# An antibody Fv against an archaeal sulfur carrier protein

The target is the sulfur carrier subunit of an archaeal molybdopterin synthase. The site spans a helical surface rich in charged side chains and an adjoining strand and loop, where lysines lie among aliphatic residues.

Target sequence: MNIKIRAFGRYKDLMGKSEIKIKLKKGKTIWDVIDLLTEKYPILEKEKRFIIVSRNHTYASLETKLQDGDVITIFPPIVSGG

Starting Fv: VH: EVKLLESGPGLVQPSQTLSLTCTVSGFFLTDYRISWVRQPPGKGLEWIAAIETDGSTYYNSALKSRLSINRDTSKSQVFLKMNSLQTEDTAIYFCTRSSQNSTPYYWGPGTMVTVSS VL: DIQMTQSPPSLSASLGDKVTITCQASQDDDDDDAWYQQKPGKAPRQLIRYDDPNFLGTPSRFSGSGSGRDFSFSISNVASEDIASYYCLQADDRWTFGAGTKLEIK

Binder residues carry H: or L: for the heavy or light chain and are numbered sequentially along each; target residues have no prefix. All structures and changes in binding are computed predictions, untested by measurement.

## The light chain at CDR-L2

Round 1 makes the mutation L:Asp52Tyr in CDR-L2, where the aspartate has no lasting contact with the target. Predicted stability is essentially unchanged, and the starting design remains the running best. The tyrosine finds no steady partner either, which probably explains the indifference.

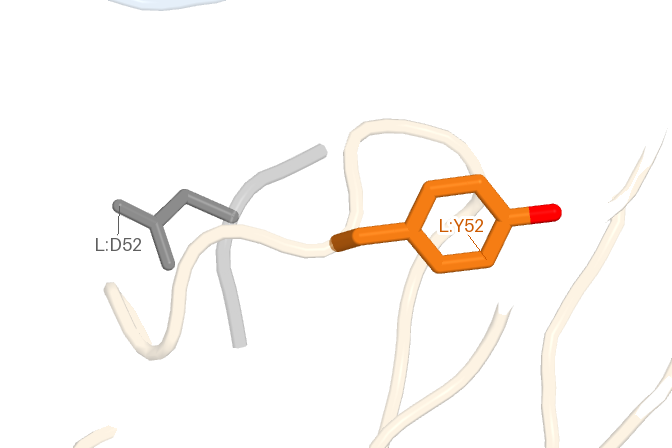
L:Asp52Tyr is shown with the old side chain gray and the new one orange; target residues, blue in close-ups, are here too distant to draw. Each close-up shows one of several predicted models, with close polar atoms joined by dashes; the text counts only contacts that most of the models share.

Round 2 pairs L:Arg49Phe with L:Phe55Val. The framework arginine rests against Leu36 and forms a salt bridge with Glu39, while the CDR-L2 phenylalanine covers Ile20, Ile22, Leu36, Leu37 and Lys40. The pair is predicted to destabilize the complex greatly. No reliable pose emerges, but losing a charge pair and shrinking a hydrophobic contact could both contribute.

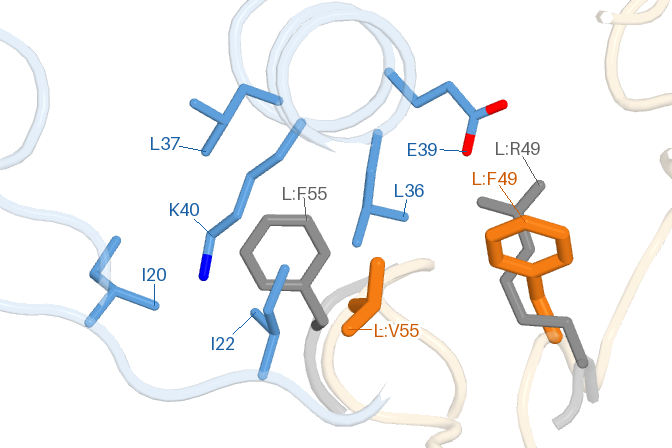
L:Arg49Phe and L:Phe55Val are laid onto the earlier pose, beside Ile20, Ile22, Leu36, Leu37, Glu39 and Lys40.

In round 3, L:Arg49Ser alone replaces the arginine that meets Leu36 and Glu39. It is predicted to destabilize the complex. The variant cannot be placed with confidence; a short, neutral serine presumably cannot stand in for the salt bridge.

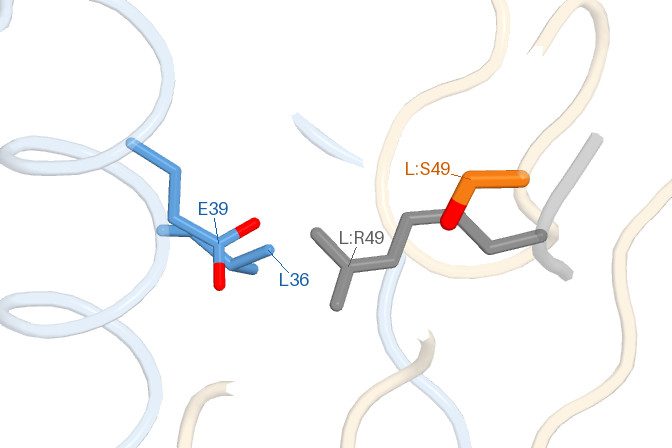
L:Arg49Ser appears with Leu36 and Glu39.

## Contacts along the helical surface

Round 4 combines H:Gly26His, H:Gln100Glu and L:Arg49Val. The CDR-H1 glycine grazes Glu45, the CDR-H3 glutamine grazes the target's Asp32, and the arginine contacts Leu36 and Glu39. Together they are predicted to destabilize the complex severely, and the binding geometry is uncertain. Loss of the arginine is again a suspect, though a glutamate near Asp32 might add repulsion.

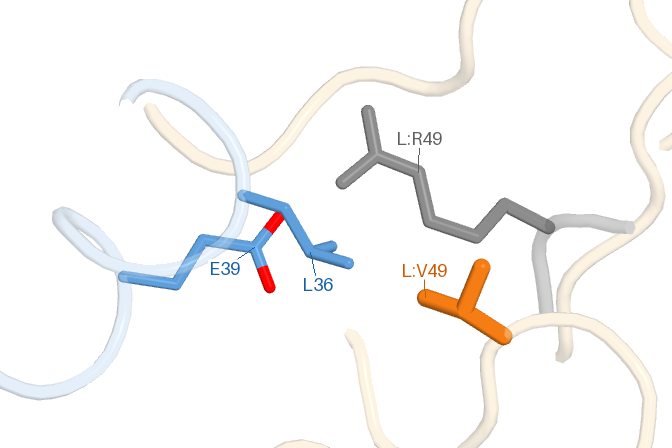
L:Arg49Val is drawn next to Leu36 and Glu39.

Round 5 introduces H:Phe27Trp, at a CDR-H1 ring that brushes Glu45, and H:Tyr105Glu, at a CDR-H3 ring lying against Glu39. These mutations are predicted to destabilize the complex, so the starting design still stands. There is no trustworthy pose, but a carboxylate beside Glu39 is a plausible liability, as is the added bulk of tryptophan.

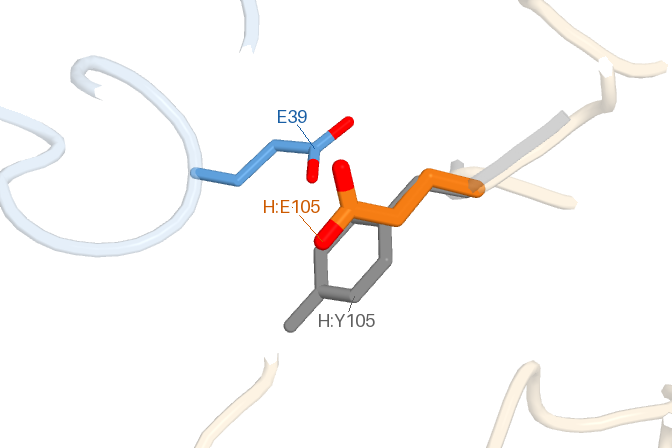
H:Tyr105Glu is superimposed on the earlier pose near Glu39.

## The lysine-rich edge and CDR-H1

Round 6 brings together H:Asn101His, L:Asp31Tyr and L:Asp52Tyr. H:Asn101 in CDR-H3 makes a backbone hydrogen bond to Lys28, L:Asp31 in CDR-L1 makes one to Lys25, and L:Asp52 has no steady partner. The combination is predicted to stabilize the complex and becomes the running best. Both backbone bonds survive, and L:Tyr52 just reaches Lys23. These contacts do not explain the gain, and no single mutation can be credited.

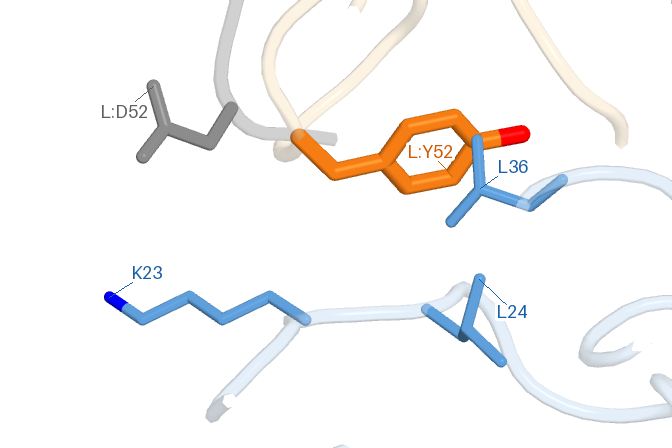
L:Asp52Tyr is shown with Lys23, Leu24 and Leu36.

Round 7 makes H:Tyr32Arg and the reversion L:Tyr31Asp. The CDR-H1 tyrosine lies against Trp31, Asp35 and Lys48, hydrogen bonding to Asp35 and Lys48; the light-chain tyrosine has the backbone bond to Lys25. The pair is predicted to stabilize the complex greatly and is carried forward.

In a shifted pose, H:Arg32 forms salt bridges with Asp35 and Glu45 and hydrogen bonds to Thr38 and the Asp35 backbone, while L:Asp31 only skims Lys25. H:Phe27 settles against Glu45, H:Phe28 moves from Arg49 to Lys46, and H:Arg97 loses its bridge to Asp35. A long cation probably suits this acidic patch despite nearby Lys48, although this round does not separate the mutations.

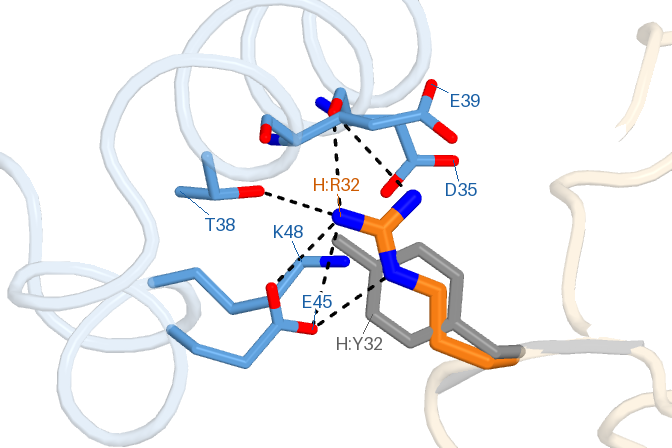
H:Tyr32Arg is shown among Asp35, Thr38, Glu39, Glu45 and Lys48, with the old binder laid onto the new pose.

## CDR-L2 and the heavy-chain loops

Round 8 tests L:Asp51Ala in CDR-L2, where the aspartate makes glancing contact with Ile22, Lys23 and Leu36. The complex is predicted to be about as stable as before, and the mutation is not kept. Alanine has no steady contact. L:Tyr50 gains packing from Lys23 to Lys25, while L:Tyr52 leaves Ile20 and L:Phe55 leaves Glu39. The aspartate apparently contributes little.

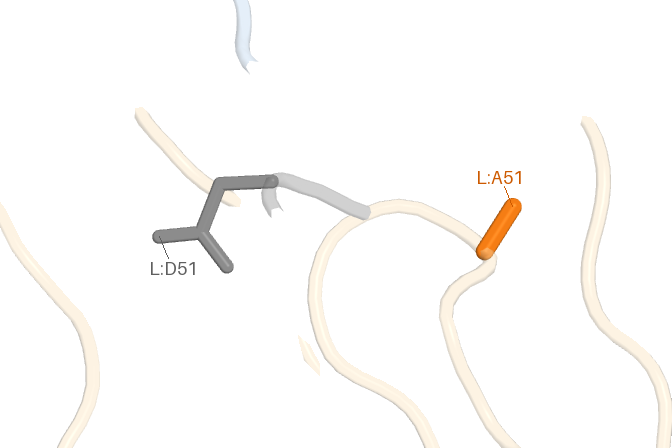
L:Asp51Ala is shown with the old binder on the new pose and no target residue in drawing range.

Round 9 couples H:Tyr105Trp, at the ring against Glu39, with L:Asp51Tyr, at the same loosely engaged aspartate. The pair is predicted to destabilize the complex. Tryptophan keeps the Glu39 contact, L:Tyr51 finds no lasting partner, and L:Tyr52 exchanges Ile20 and Ile22 for Lys23. The lost hydrophobic packing may be the cost, but either mutation could be responsible.

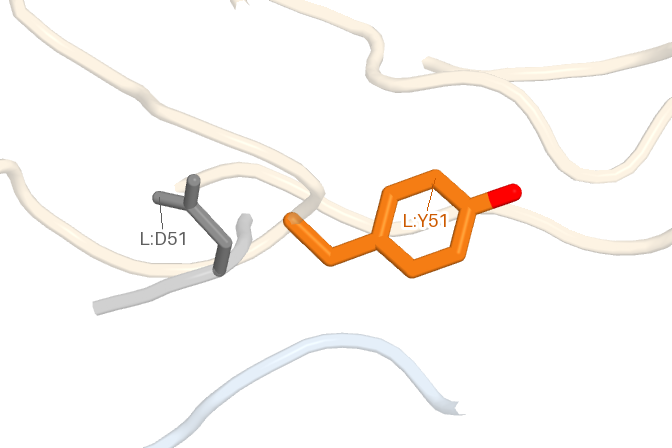
L:Asp51Tyr appears with the old binder on the new pose and no target residue close enough to draw.

Round 10 makes H:Phe28Glu, H:Arg32Gly and H:Gln100Ser. The phenylalanine leans on Lys46, the arginine engages Asp35, Thr38 and Glu45, and the glutamine has no steady contact. This set is predicted to destabilize the complex sharply. No dependable pose is available, though removal of the arginine's polar network is a likely contributor.

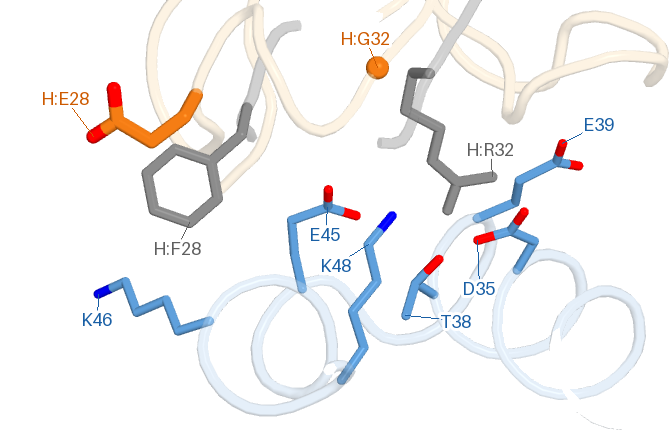
H:Arg32Gly and H:Phe28Glu are drawn with Asp35, Thr38, Glu39, Glu45, Lys46 and Lys48.

In round 11, L:Asp51Glu adds a methylene to the side chain that skims Ile22, Lys23 and Leu36. It is predicted to stabilize the complex and joins the running best. The glutamate lies against Leu24, Lys25 and Leu36, hydrogen bonds to the Lys25 backbone and forms a salt bridge with Lys28. L:Asp32 and L:Tyr50 also gain packing against Lys25. Since the charge is unchanged, extra reach is the likely advantage.

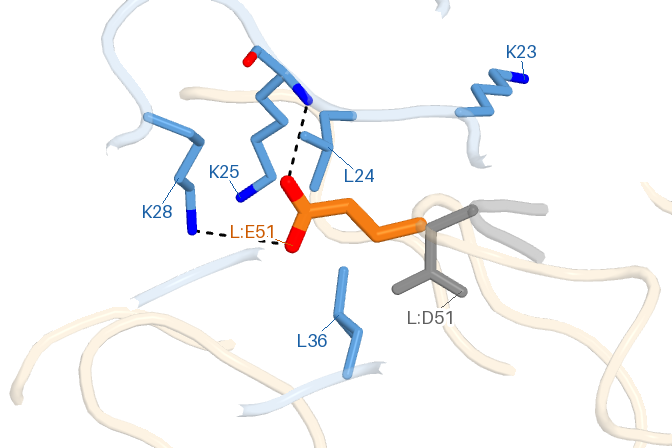
L:Asp51Glu is shown with Lys23, Leu24, Lys25, Lys28 and Leu36.

## The charged contacts and their surroundings

Round 12 applies H:Arg32Tyr alone, replacing the arginine that contacts Asp35, Thr38 and Glu45. The reversion is predicted to destabilize the complex greatly. The pose shifts, and tyrosine resumes its contacts with Trp31, Asp35 and Lys48, while H:Phe27 and H:Phe28 lose Glu45 and Lys46. This isolates the arginine's predicted benefit, which seems to involve both its own bonds and the loop placement they support.

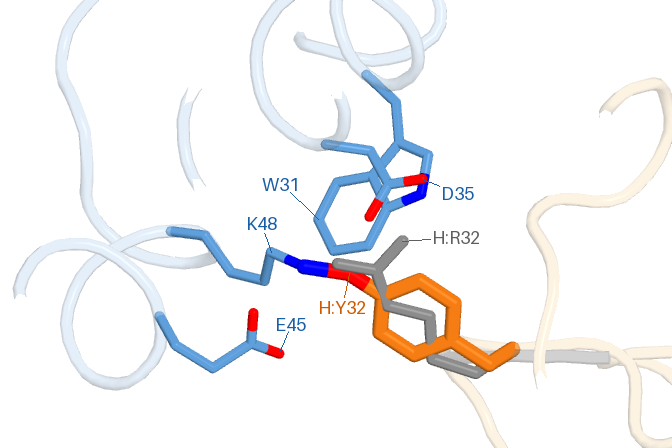
H:Arg32Tyr is shown with Trp31, Asp35, Glu45 and Lys48, the old binder laid onto the new pose.

Round 13 makes the same H:Arg32Tyr mutation at the acidic patch and adds H:Thr53Ser, at a CDR-H2 residue without steady target contact. The pair is predicted to destabilize the complex strongly. Serine stays unengaged, tyrosine hydrogen bonds to Asp35 and Lys48, and the pose shifts with the same loss of phenylalanine packing. The missing arginine is probably explanation enough.

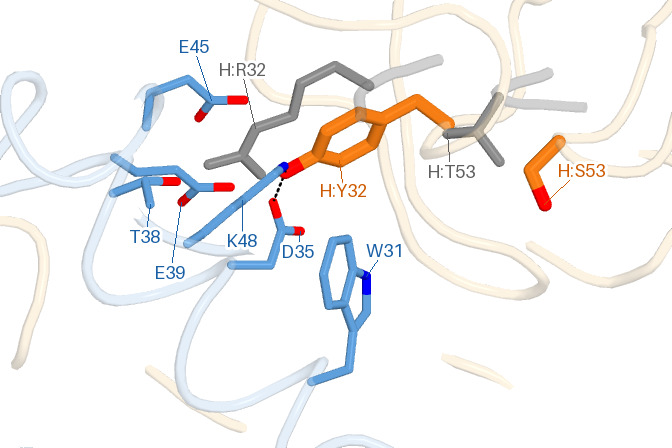
H:Arg32Tyr and H:Thr53Ser appear with Trp31, Asp35, Thr38, Glu39, Glu45 and Lys48.

Round 14 tests L:Arg49Ile at the framework salt bridge to Glu39. The mutation is predicted to destabilize the complex greatly. Isoleucine makes no lasting contact, and H:Tyr105 also loses Glu39. Salt bridges gained elsewhere, from H:Arg32 to Asp35 and L:Asp32 to Lys28, apparently do not compensate. Together with the serine result, this suggests that the position depends on arginine's charge and length.

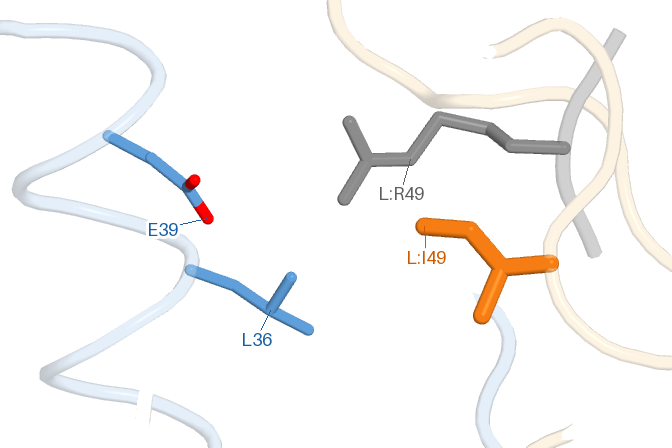
L:Arg49Ile is drawn beside Leu36 and Glu39.

Round 15 combines H:Gly26Trp with L:Glu51Leu. The glycine brushes Glu45 and Lys46, while the glutamate engages Leu24, Lys25, Lys28 and Leu36. The pair is predicted to destabilize the complex and is not kept. Tryptophan rests on Pro42 and Ile43 and hydrogen bonds to the Pro42 backbone, but leucine has no steady partner and H:Arg32 loses its packing against Asp35. Losing the glutamate's bonds may outweigh the new contacts, though neither mutation is tested alone.

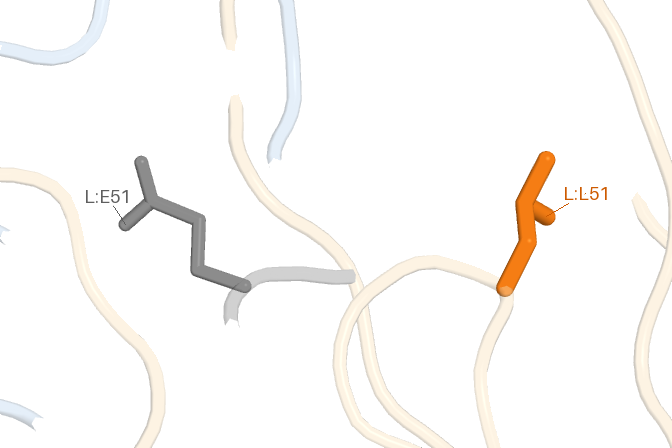
L:Glu51Leu is shown with the old binder on the new pose and no target residue near enough to draw.

## The interface as a whole

The best design overall comes from round 11. It carries H:Tyr32Arg, H:Asn101His, L:Asp51Glu and L:Asp52Tyr, and is predicted to form a far more stable complex than the starting Fv, with a confidently modelled interface.

Final Fv: VH: EVKLLESGPGLVQPSQTLSLTCTVSGFFLTDRRISWVRQPPGKGLEWIAAIETDGSTYYNSALKSRLSINRDTSKSQVFLKMNSLQTEDTAIYFCTRSSQHSTPYYWGPGTMVTVSS VL: DIQMTQSPPSLSASLGDKVTITCQASQDDDDDDAWYQQKPGKAPRQLIRYEYPNFLGTPSRFSGSGSGRDFSFSISNVASEDIASYYCLQADDRWTFGAGTKLEIK

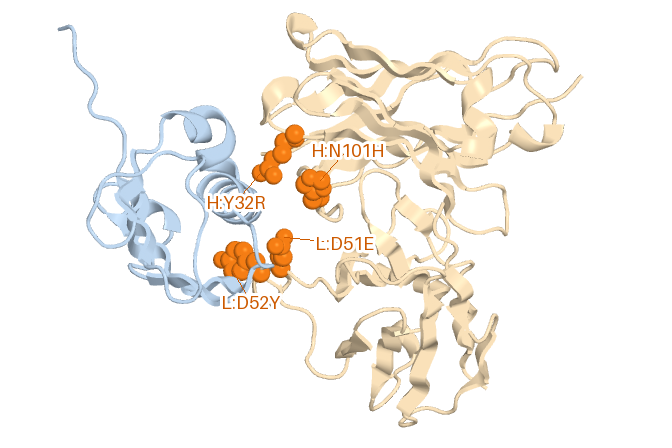
The final complex has the target in pale blue and the binder in pale orange, with side chains that differ from the start as orange spheres.

On the acidic helical surface, the predictions favor long cations: arginine at H:32 for Asp35, Thr38 and Glu45, and arginine at L:49 for Glu39. H:Arg97 and H:Ser99 support this region in the model, and H:Asp31 pairs with the target's Arg49, though none of these is varied. At the lysine-rich loop, the predictions favor glutamate at L:51, an acid long enough to reach Lys28 and the Lys25 backbone.

Aromatic rings surround these charge pairs, with less evidence for their individual worth. H:Phe27 and H:Phe28 meet Glu45 and Lys46; H:Tyr105, H:Tyr106 and L:Phe55 flank Glu39; and L:Tyr52 covers Ile20, Ile22 and Leu36. The predictions argue against neutral replacements for the arginines at H:32 and L:49 and, more tentatively, against bulky uncharged residues at L:51 or an acid facing Glu39.